# Side-chain swaps in an antibody Fv against an alphaproteobacterial regulatory protein

This site on a regulatory protein from Alphaproteobacteria poses a mixed chemical problem. Aromatic side chains on helices and loops lie beside charged groups and the polar backbone of a strand, so a binder must cover nonpolar surface while accommodating hydrogen-bonding groups. The binder here is an antibody Fv. All structures and binding effects are computed predictions, and none is measured.

Target sequence: MKSFLRICTALAVFAFPSMGWTDVNLLMAEEPGCSWCARWNAEVGDAYHLTDEGRTAPLQRFDLHDGPPDGVTLKSGIYFTPTFVLVKDGVELSRIEGYPGEDFFWGFLARMLENAGLPAGEPTQDNG

Starting design: VH: QVQLVQSGAEVKKPGSSVKVSCKASGGTLNDYFVHWVRQAPGQGLEWMGGIVPVLGISDYNQRFKGRVTITADESTSTAYMELSSLRSEDTAVYYCARDAGPYNPPFLLAYWGQGTLVTVSS VL: DIVMTQTPLSLSVTPGQPASISCRSSQSLEFQPGKNVLHWYLQKPGQSPQLLIYFVSNRASGVPDRFSGSGSGTDFTLKISRVEAEDVGVYYCMQGLELRLTFGQGTKLEIK

Predicted starting complex, target first:
């Protein structure tokens, strides 16, 4: 005699958002009338997503007056535009306040990524 | 509070070079834009160039391009300005200044060294 | 280059009287709405320049409230409401918007 217990194992697949899921972005605080924002857009911004740095830390823009995207924890308020904030899992790691020109921007960003253990500019494998 | 201490006064002949140092105490230069500004006797202030030590990237006033080299040593928190092919009109007090915060731009010369008199005479 | 022009180049002021120094830039110093990168420095006799006023109107630490700054765009003013003996020296405006950094010619303040 087969005793059959129907176990409806609804595996509640806990689709937890991965607490260990890494989400790296470069946030850009901007606003209308920001002359240095316009200069960054012209010199860097159109091509940013095509760079190793841009693929490592995709750009996410926000208007200064709207505040940062939901779930972002900043170390301090943002006073200048543009301000670039490297975030990992919503937490600020470091920032560039202002736009010092193209060479300094790339230099600071490369140091920020390196210090975060996210070096860019070494294509060790295809990120595609 | 950071203090910037510069090397001592120098007397140089035309055609020679001078290297002025600027060392931070009570703070660091490494993450900040460090500027060099000169002042000829009885004259105003003239920006010469600057460096961000951790980046090793410099920028120069075009008037001095080819004659000025600005470097830094992170381990000693010291910046250097070398001016070559000296002329009598290079007689001036040379100042280093550090930016107020790691803000780039806007630039703000918040802390100044005591100045280094360089006299160029034949 | 942004050219900075100060007027007057020299002031002689009776102690207790006000003083006013004008600084004009060849292009706007506004980098975002309402914010201008214009700073004032005081160089007392025999000393290095020292920060006096930053971002147009903010007094540096230890600067008395008789010093005030104002302006926007291309026109800026430093005012001293009551000049005192320790205020003697040369006042410089500076733009911090672009490398090359540039200063006004300086305004020498003397006690009459």

Numbering is sequential along each chain and follows no antibody scheme. Each step makes a swap in the current lead, initially the starting design.

## 1. Light-chain K35Y

Light-chain K35, in CDR-L1, hydrogen-bonds to the backbone of target Y79. Versus the current lead, the K35Y variant is predicted to be a much weaker binder. The tyrosine cannot be placed reliably, so its contacts are unknown. A rigid ring may be unable to replace the flexible lysine donor.

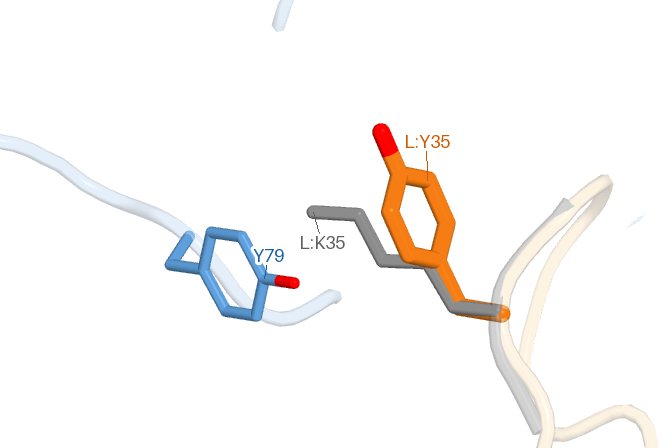
Light-chain K35Y near target Y79, with the variant overlaid on the earlier pose (old side chain gray, new one orange, target residues blue). Only one of the repeated predictions is pictured each time, with dashes for its possible hydrogen bonds; the text counts only contacts that most of the models share.

## 2. Light-chain Q32W

Light-chain Q32, also in CDR-L1, hydrogen-bonds to target E31 and T81 and rests against F80. With Q32W installed, the Fv is expected to prove a far inferior binder. The modelled pose is too uncertain to assign contacts, but a bulky indole probably cannot reproduce the amide's polar network.

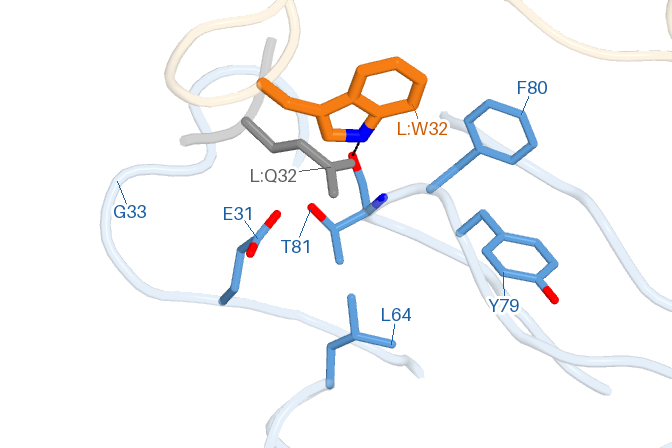
Light-chain Q32W with target E31, G33, L64, Y79, F80 and T81.

## 3. Heavy-chain P105Q

Heavy-chain P105, in CDR-H3, lies against target W36, G98, Y99 and P100. The computed binding call for P105Q is a gain, and the variant becomes the current lead.

Glutamine keeps those contacts, pairs its backbone with that of target E97 and hydrogen-bonds to the Y99 backbone. Heavy-chain Y103 also gains a backbone bond to target E97 and contact with M112. The likely benefit is twofold: glutamine supplies the backbone NH that proline lacks, and it adds a polar side chain.

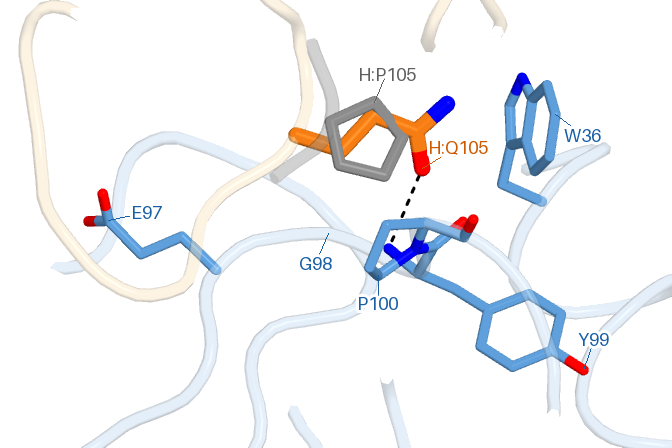
Heavy-chain P105Q with target W36 and E97 through P100.

## 4. Heavy-chain L55I

Heavy-chain L55, in CDR-H2, touches G107 and F108 on a target helix. In comparison to the current lead, the binder carrying L55I shows a gain in predicted affinity, and the swap is carried forward. Isoleucine retains these neighbours and also reaches target F104. Branching closer to the backbone appears to fit this aromatic surface better.

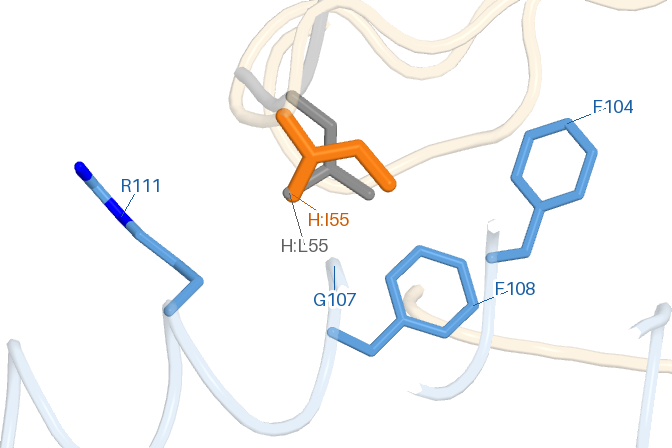
Heavy-chain L55I with target F104, G107, F108 and R111.

## 5. Heavy-chain F107I

Heavy-chain F107, in CDR-H3, contacts target P100. Versus the current lead, the F107I variant is predicted to be the weaker binder. Isoleucine makes no consistent target contact. Light-chain F31 gains hydrogen bonding to target S35, but heavy-chain Q105 loses its bond to target Y99, and some light-chain packing disappears. The ring may help support the loop's shape.

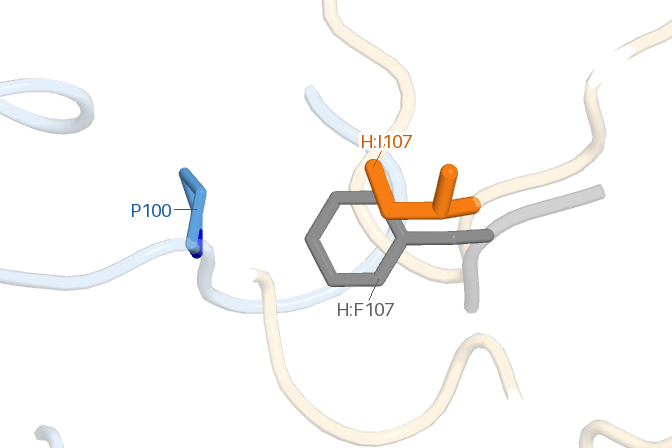
Heavy-chain F107I with target P100.

## 6. Heavy-chain N104T

Heavy-chain N104, in CDR-H3, sits against target E97. With N104T installed, the Fv is expected to prove a superior binder, and it becomes the current lead. Threonine keeps the contact and adds a hydrogen bond to E97, although heavy-chain F107 no longer meets target P100. Its hydroxyl is plausibly better placed for the carboxylate than the asparagine amide is.

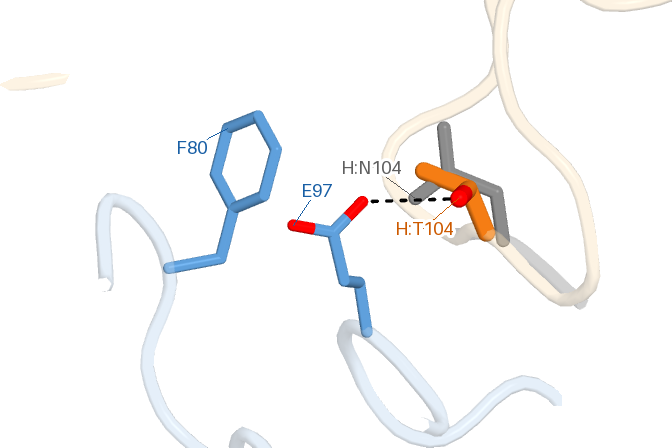
Heavy-chain N104T with target F80 and E97.

## 7. Heavy-chain Y103H

Heavy-chain Y103, in CDR-H3, pairs with the backbone of target E97 and lies against F108 and M112. The computed binding call for Y103H is a large loss. Histidine touches target F80 and E97 instead, giving up the helix contacts and the backbone bond, while heavy-chain T104 disengages from target E97. The smaller, more polar ring seems unable to anchor the loop against the helix.

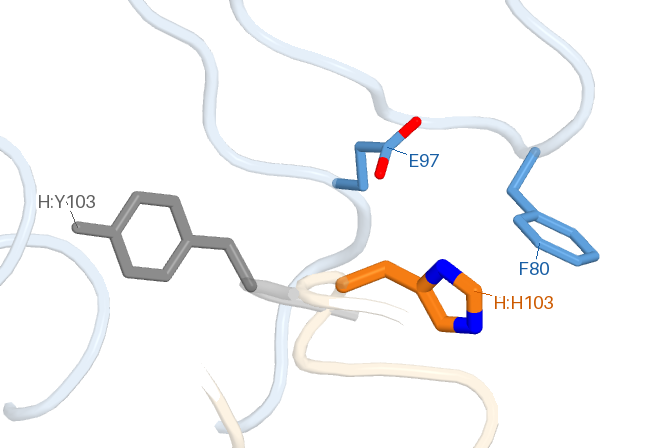
Heavy-chain Y103H with target F80 and E97, the previous binder overlaid on the new pose.

## 8. Heavy-chain Q105V

Heavy-chain Q105 now touches target W36 and P100 and hydrogen-bonds to the backbone at E97, G98 and Y99. In comparison to the current lead, the binder carrying Q105V shows a loss of predicted affinity. Valine keeps the E97 bond and contacts Y99 and P100, but loses W36 and the bonds to G98 and Y99. This suggests that glutamine's reach and amide contribute beyond its backbone NH.

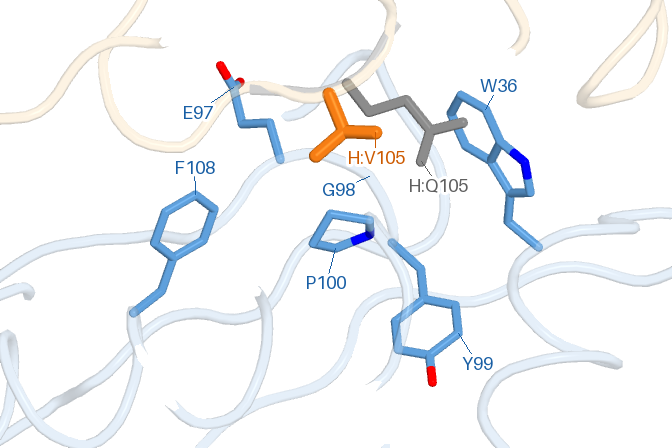
Heavy-chain Q105V with target W36, E97 through P100, and F108.

## 9. Heavy-chain I55L

Heavy-chain I55 covers target F104, G107 and F108, and this swap restores the starting leucine. Versus the current lead, the I55L variant is predicted to be much the weaker binder. Leucine trades target F104 for R111, and heavy-chain T104 loses its hold on target E97. The direction agrees with step 4, and the fit of CDR-H2 may also influence how CDR-H3 sits.

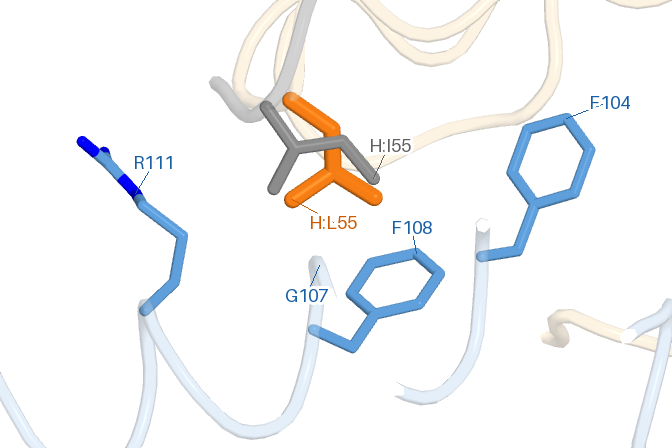
Heavy-chain I55L with target F104, G107, F108 and R111.

## 10. Heavy-chain V54W

Heavy-chain V54, in CDR-H2, touches target R111. With V54W installed, the Fv is expected to prove an inferior binder. Tryptophan spreads over target F108, R111 and M112, and its backbone hydrogen-bonds to R111. These added contacts do not explain the loss, though accommodating the ring could carry a cost.

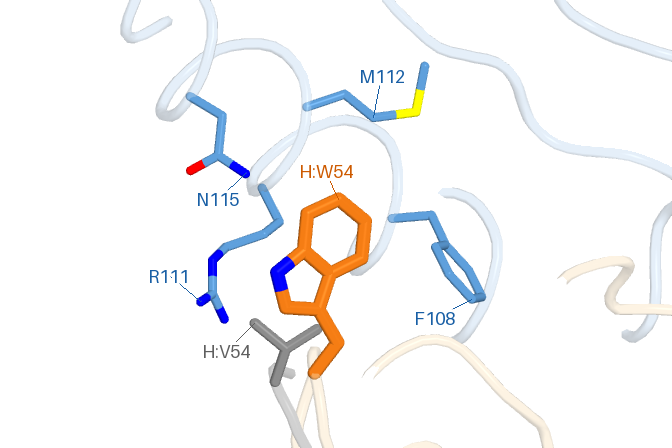
Heavy-chain V54W with target F108, R111, M112 and N115.

## 11. Heavy-chain V54Y

The same heavy-chain valine, beside target R111, becomes tyrosine. The computed binding call for V54Y is a large loss. Tyrosine contacts target F108 and R111 and forms hydrogen bonds with R111 and N115. However, heavy-chain Y103 loses target M112, and heavy-chain T104 loses target E97. Both aromatic swaps suggest limited room here, with tyrosine apparently disturbing CDR-H3 as well.

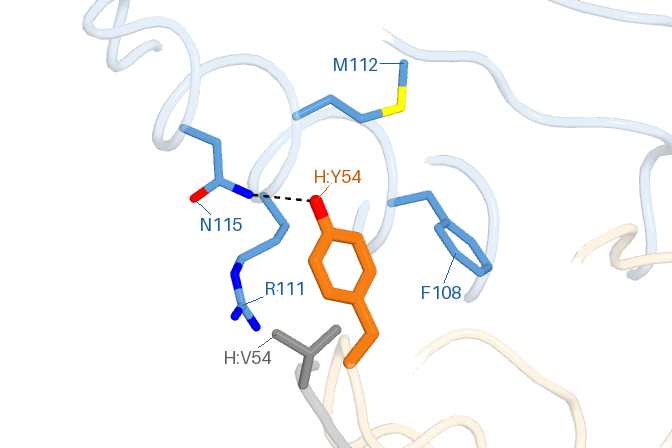
Heavy-chain V54Y with target F108, R111, M112 and N115.

## 12. Heavy-chain Q105I

Isoleucine replaces heavy-chain Q105, which bonds to the target backbone from E97 to Y99 and touches W36 and P100. In comparison to the current lead, the binder carrying Q105I shows a loss of modelled affinity. Isoleucine contacts target W36, G98 and P100, but hydrogen-bonds only with E97. Since it retains W36 and still falls short, the missing hydrogen bonds are the likelier weakness it shares with valine.

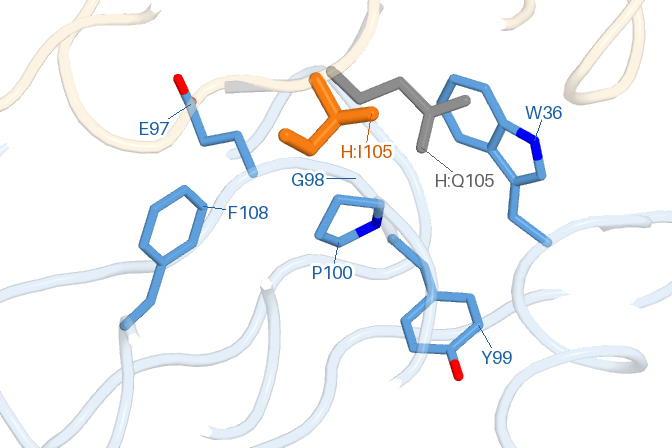
Heavy-chain Q105I with target W36, E97 through P100, and F108.

## 13. Light-chain E98F

Light-chain E98, in CDR-L3, rests against target W36. Versus the current lead, the E98F variant is predicted to be a far weaker binder. Phenylalanine still meets W36, but heavy-chain Y103 and T104 lose target M112 and E97, respectively. The local contact does not account for the result; replacing a charge with a ring may shift the Fv's seating.

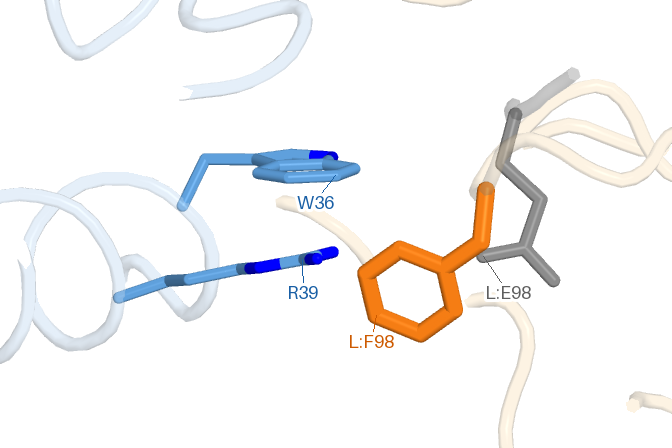
Light-chain E98F with target W36 and R39.

## 14. Light-chain F31L

Light-chain F31, in CDR-L1, contacts target W36. With F31L installed, the Fv is expected to prove a roughly equivalent binder, so the current lead keeps phenylalanine. Leucine touches target W36 and F80, suggesting that an aliphatic side chain can serve about as well as a ring here.

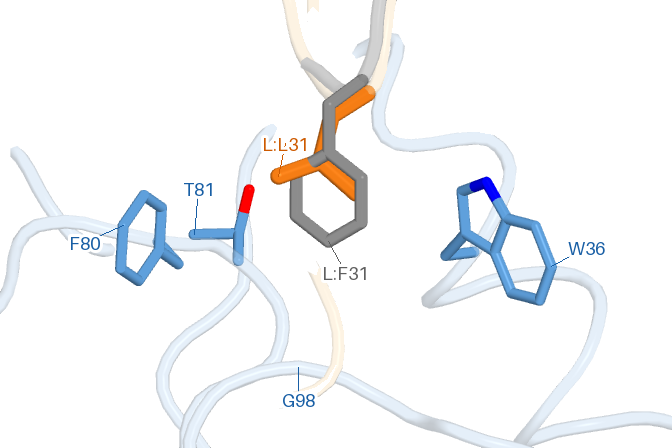
Light-chain F31L with target W36, F80, T81 and G98.

## 15. Heavy-chain Y103F

This swap removes the hydroxyl from heavy-chain Y103, whose side chain meets target F108 and M112. The computed binding call for Y103F is a large loss. Phenylalanine preserves the backbone bond to target E97 and the F108 contact, but no longer reaches M112. Together with histidine, it implies that the full tyrosine side chain matters, although the modest contact change hardly explains the size of the loss.

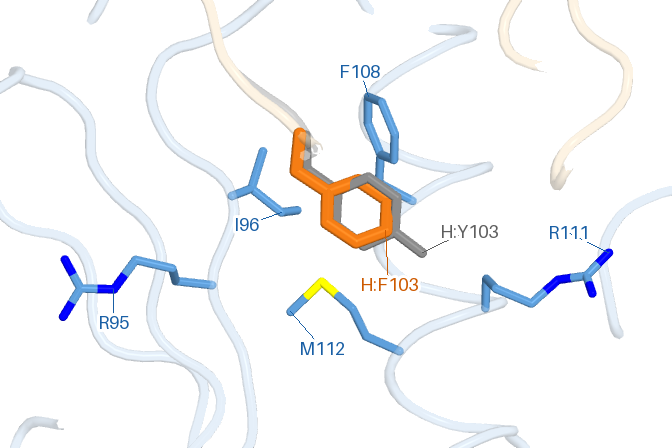
Heavy-chain Y103F with target R95, I96, F108, R111 and M112.

## 16. Heavy-chain S58T

Heavy-chain S58, in CDR-H2, only grazes target F104. In comparison to the current lead, the binder carrying S58T shows essentially no change in predicted affinity, and serine stays. Threonine is just as peripheral, so its extra methyl probably has little to engage.

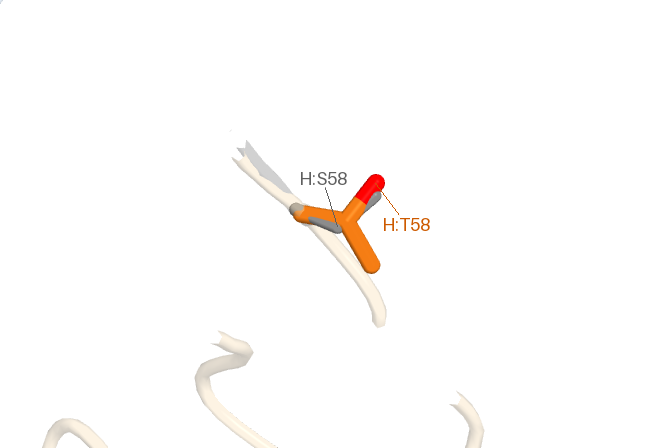
Heavy-chain S58T, with no target residue near enough to draw.

## 17. Heavy-chain I55N

Asparagine replaces heavy-chain I55 opposite target F104, G107 and F108. Versus the current lead, the I55N variant is predicted to be the weaker binder. Only the G107 contact survives. A polar amide seems poorly matched to the phenylalanine rings, and like leucine it misses target F104.

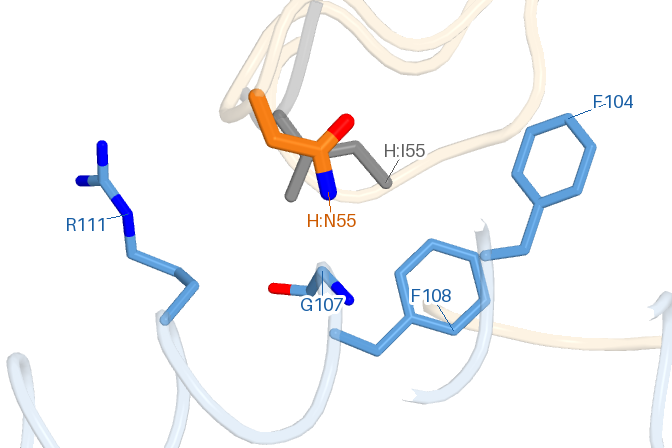
Heavy-chain I55N with target F104, G107, F108 and R111.

## The resulting design and the target's preferences

The best design overall carries heavy-chain L55I, N104T and P105Q, with the light chain unchanged. It is predicted to bind far better than the start, and its interface is modelled with confidence.

Final design: VH: QVQLVQSGAEVKKPGSSVKVSCKASGGTLNDYFVHWVRQAPGQGLEWMGGIVPVIGISDYNQRFKGRVTITADESTSTAYMELSSLRSEDTAVYYCARDAGPYTQPFLLAYWGQGTLVTVSS VL: DIVMTQTPLSLSVTPGQPASISCRSSQSLEFQPGKNVLHWYLQKPGQSPQLLIYFVSNRASGVPDRFSGSGSGTDFTLKISRVEAEDVGVYYCMQGLELRLTFGQGTKLEIK

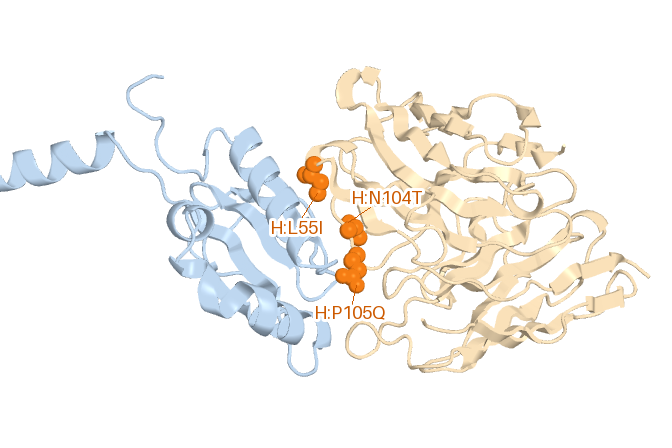
The final complex, with the target pale blue, the binder pale orange and side chains that differ from the start as orange spheres.

The predictions favor a CDR-H3 that hydrogen-bonds along target E97 to Y99. Heavy-chain 103 is best as tyrosine, linking that backbone to target F108 and M112. Heavy-chain 104 suits a threonine hydroxyl facing target E97, and heavy-chain 105 suits glutamine, with both a backbone NH and a side-chain amide.

Against the target helix bearing F104 and F108, they favor compact, branched hydrophobic residues, namely heavy-chain I55 and V54. Near the target loop from Y79 to T81, they favor keeping polar light-chain Q32 and K35. Light-chain 31 tolerates leucine, and heavy-chain 58 tolerates threonine.

The predictions argue against trimming heavy-chain Y103 or F107, placing nonpolar residues at heavy-chain 105, or using leucine or asparagine at heavy-chain 55. They also disfavor the aromatics tried at heavy-chain 54 and light-chain 32, 35 and 98, even where a larger ring touches more of the target.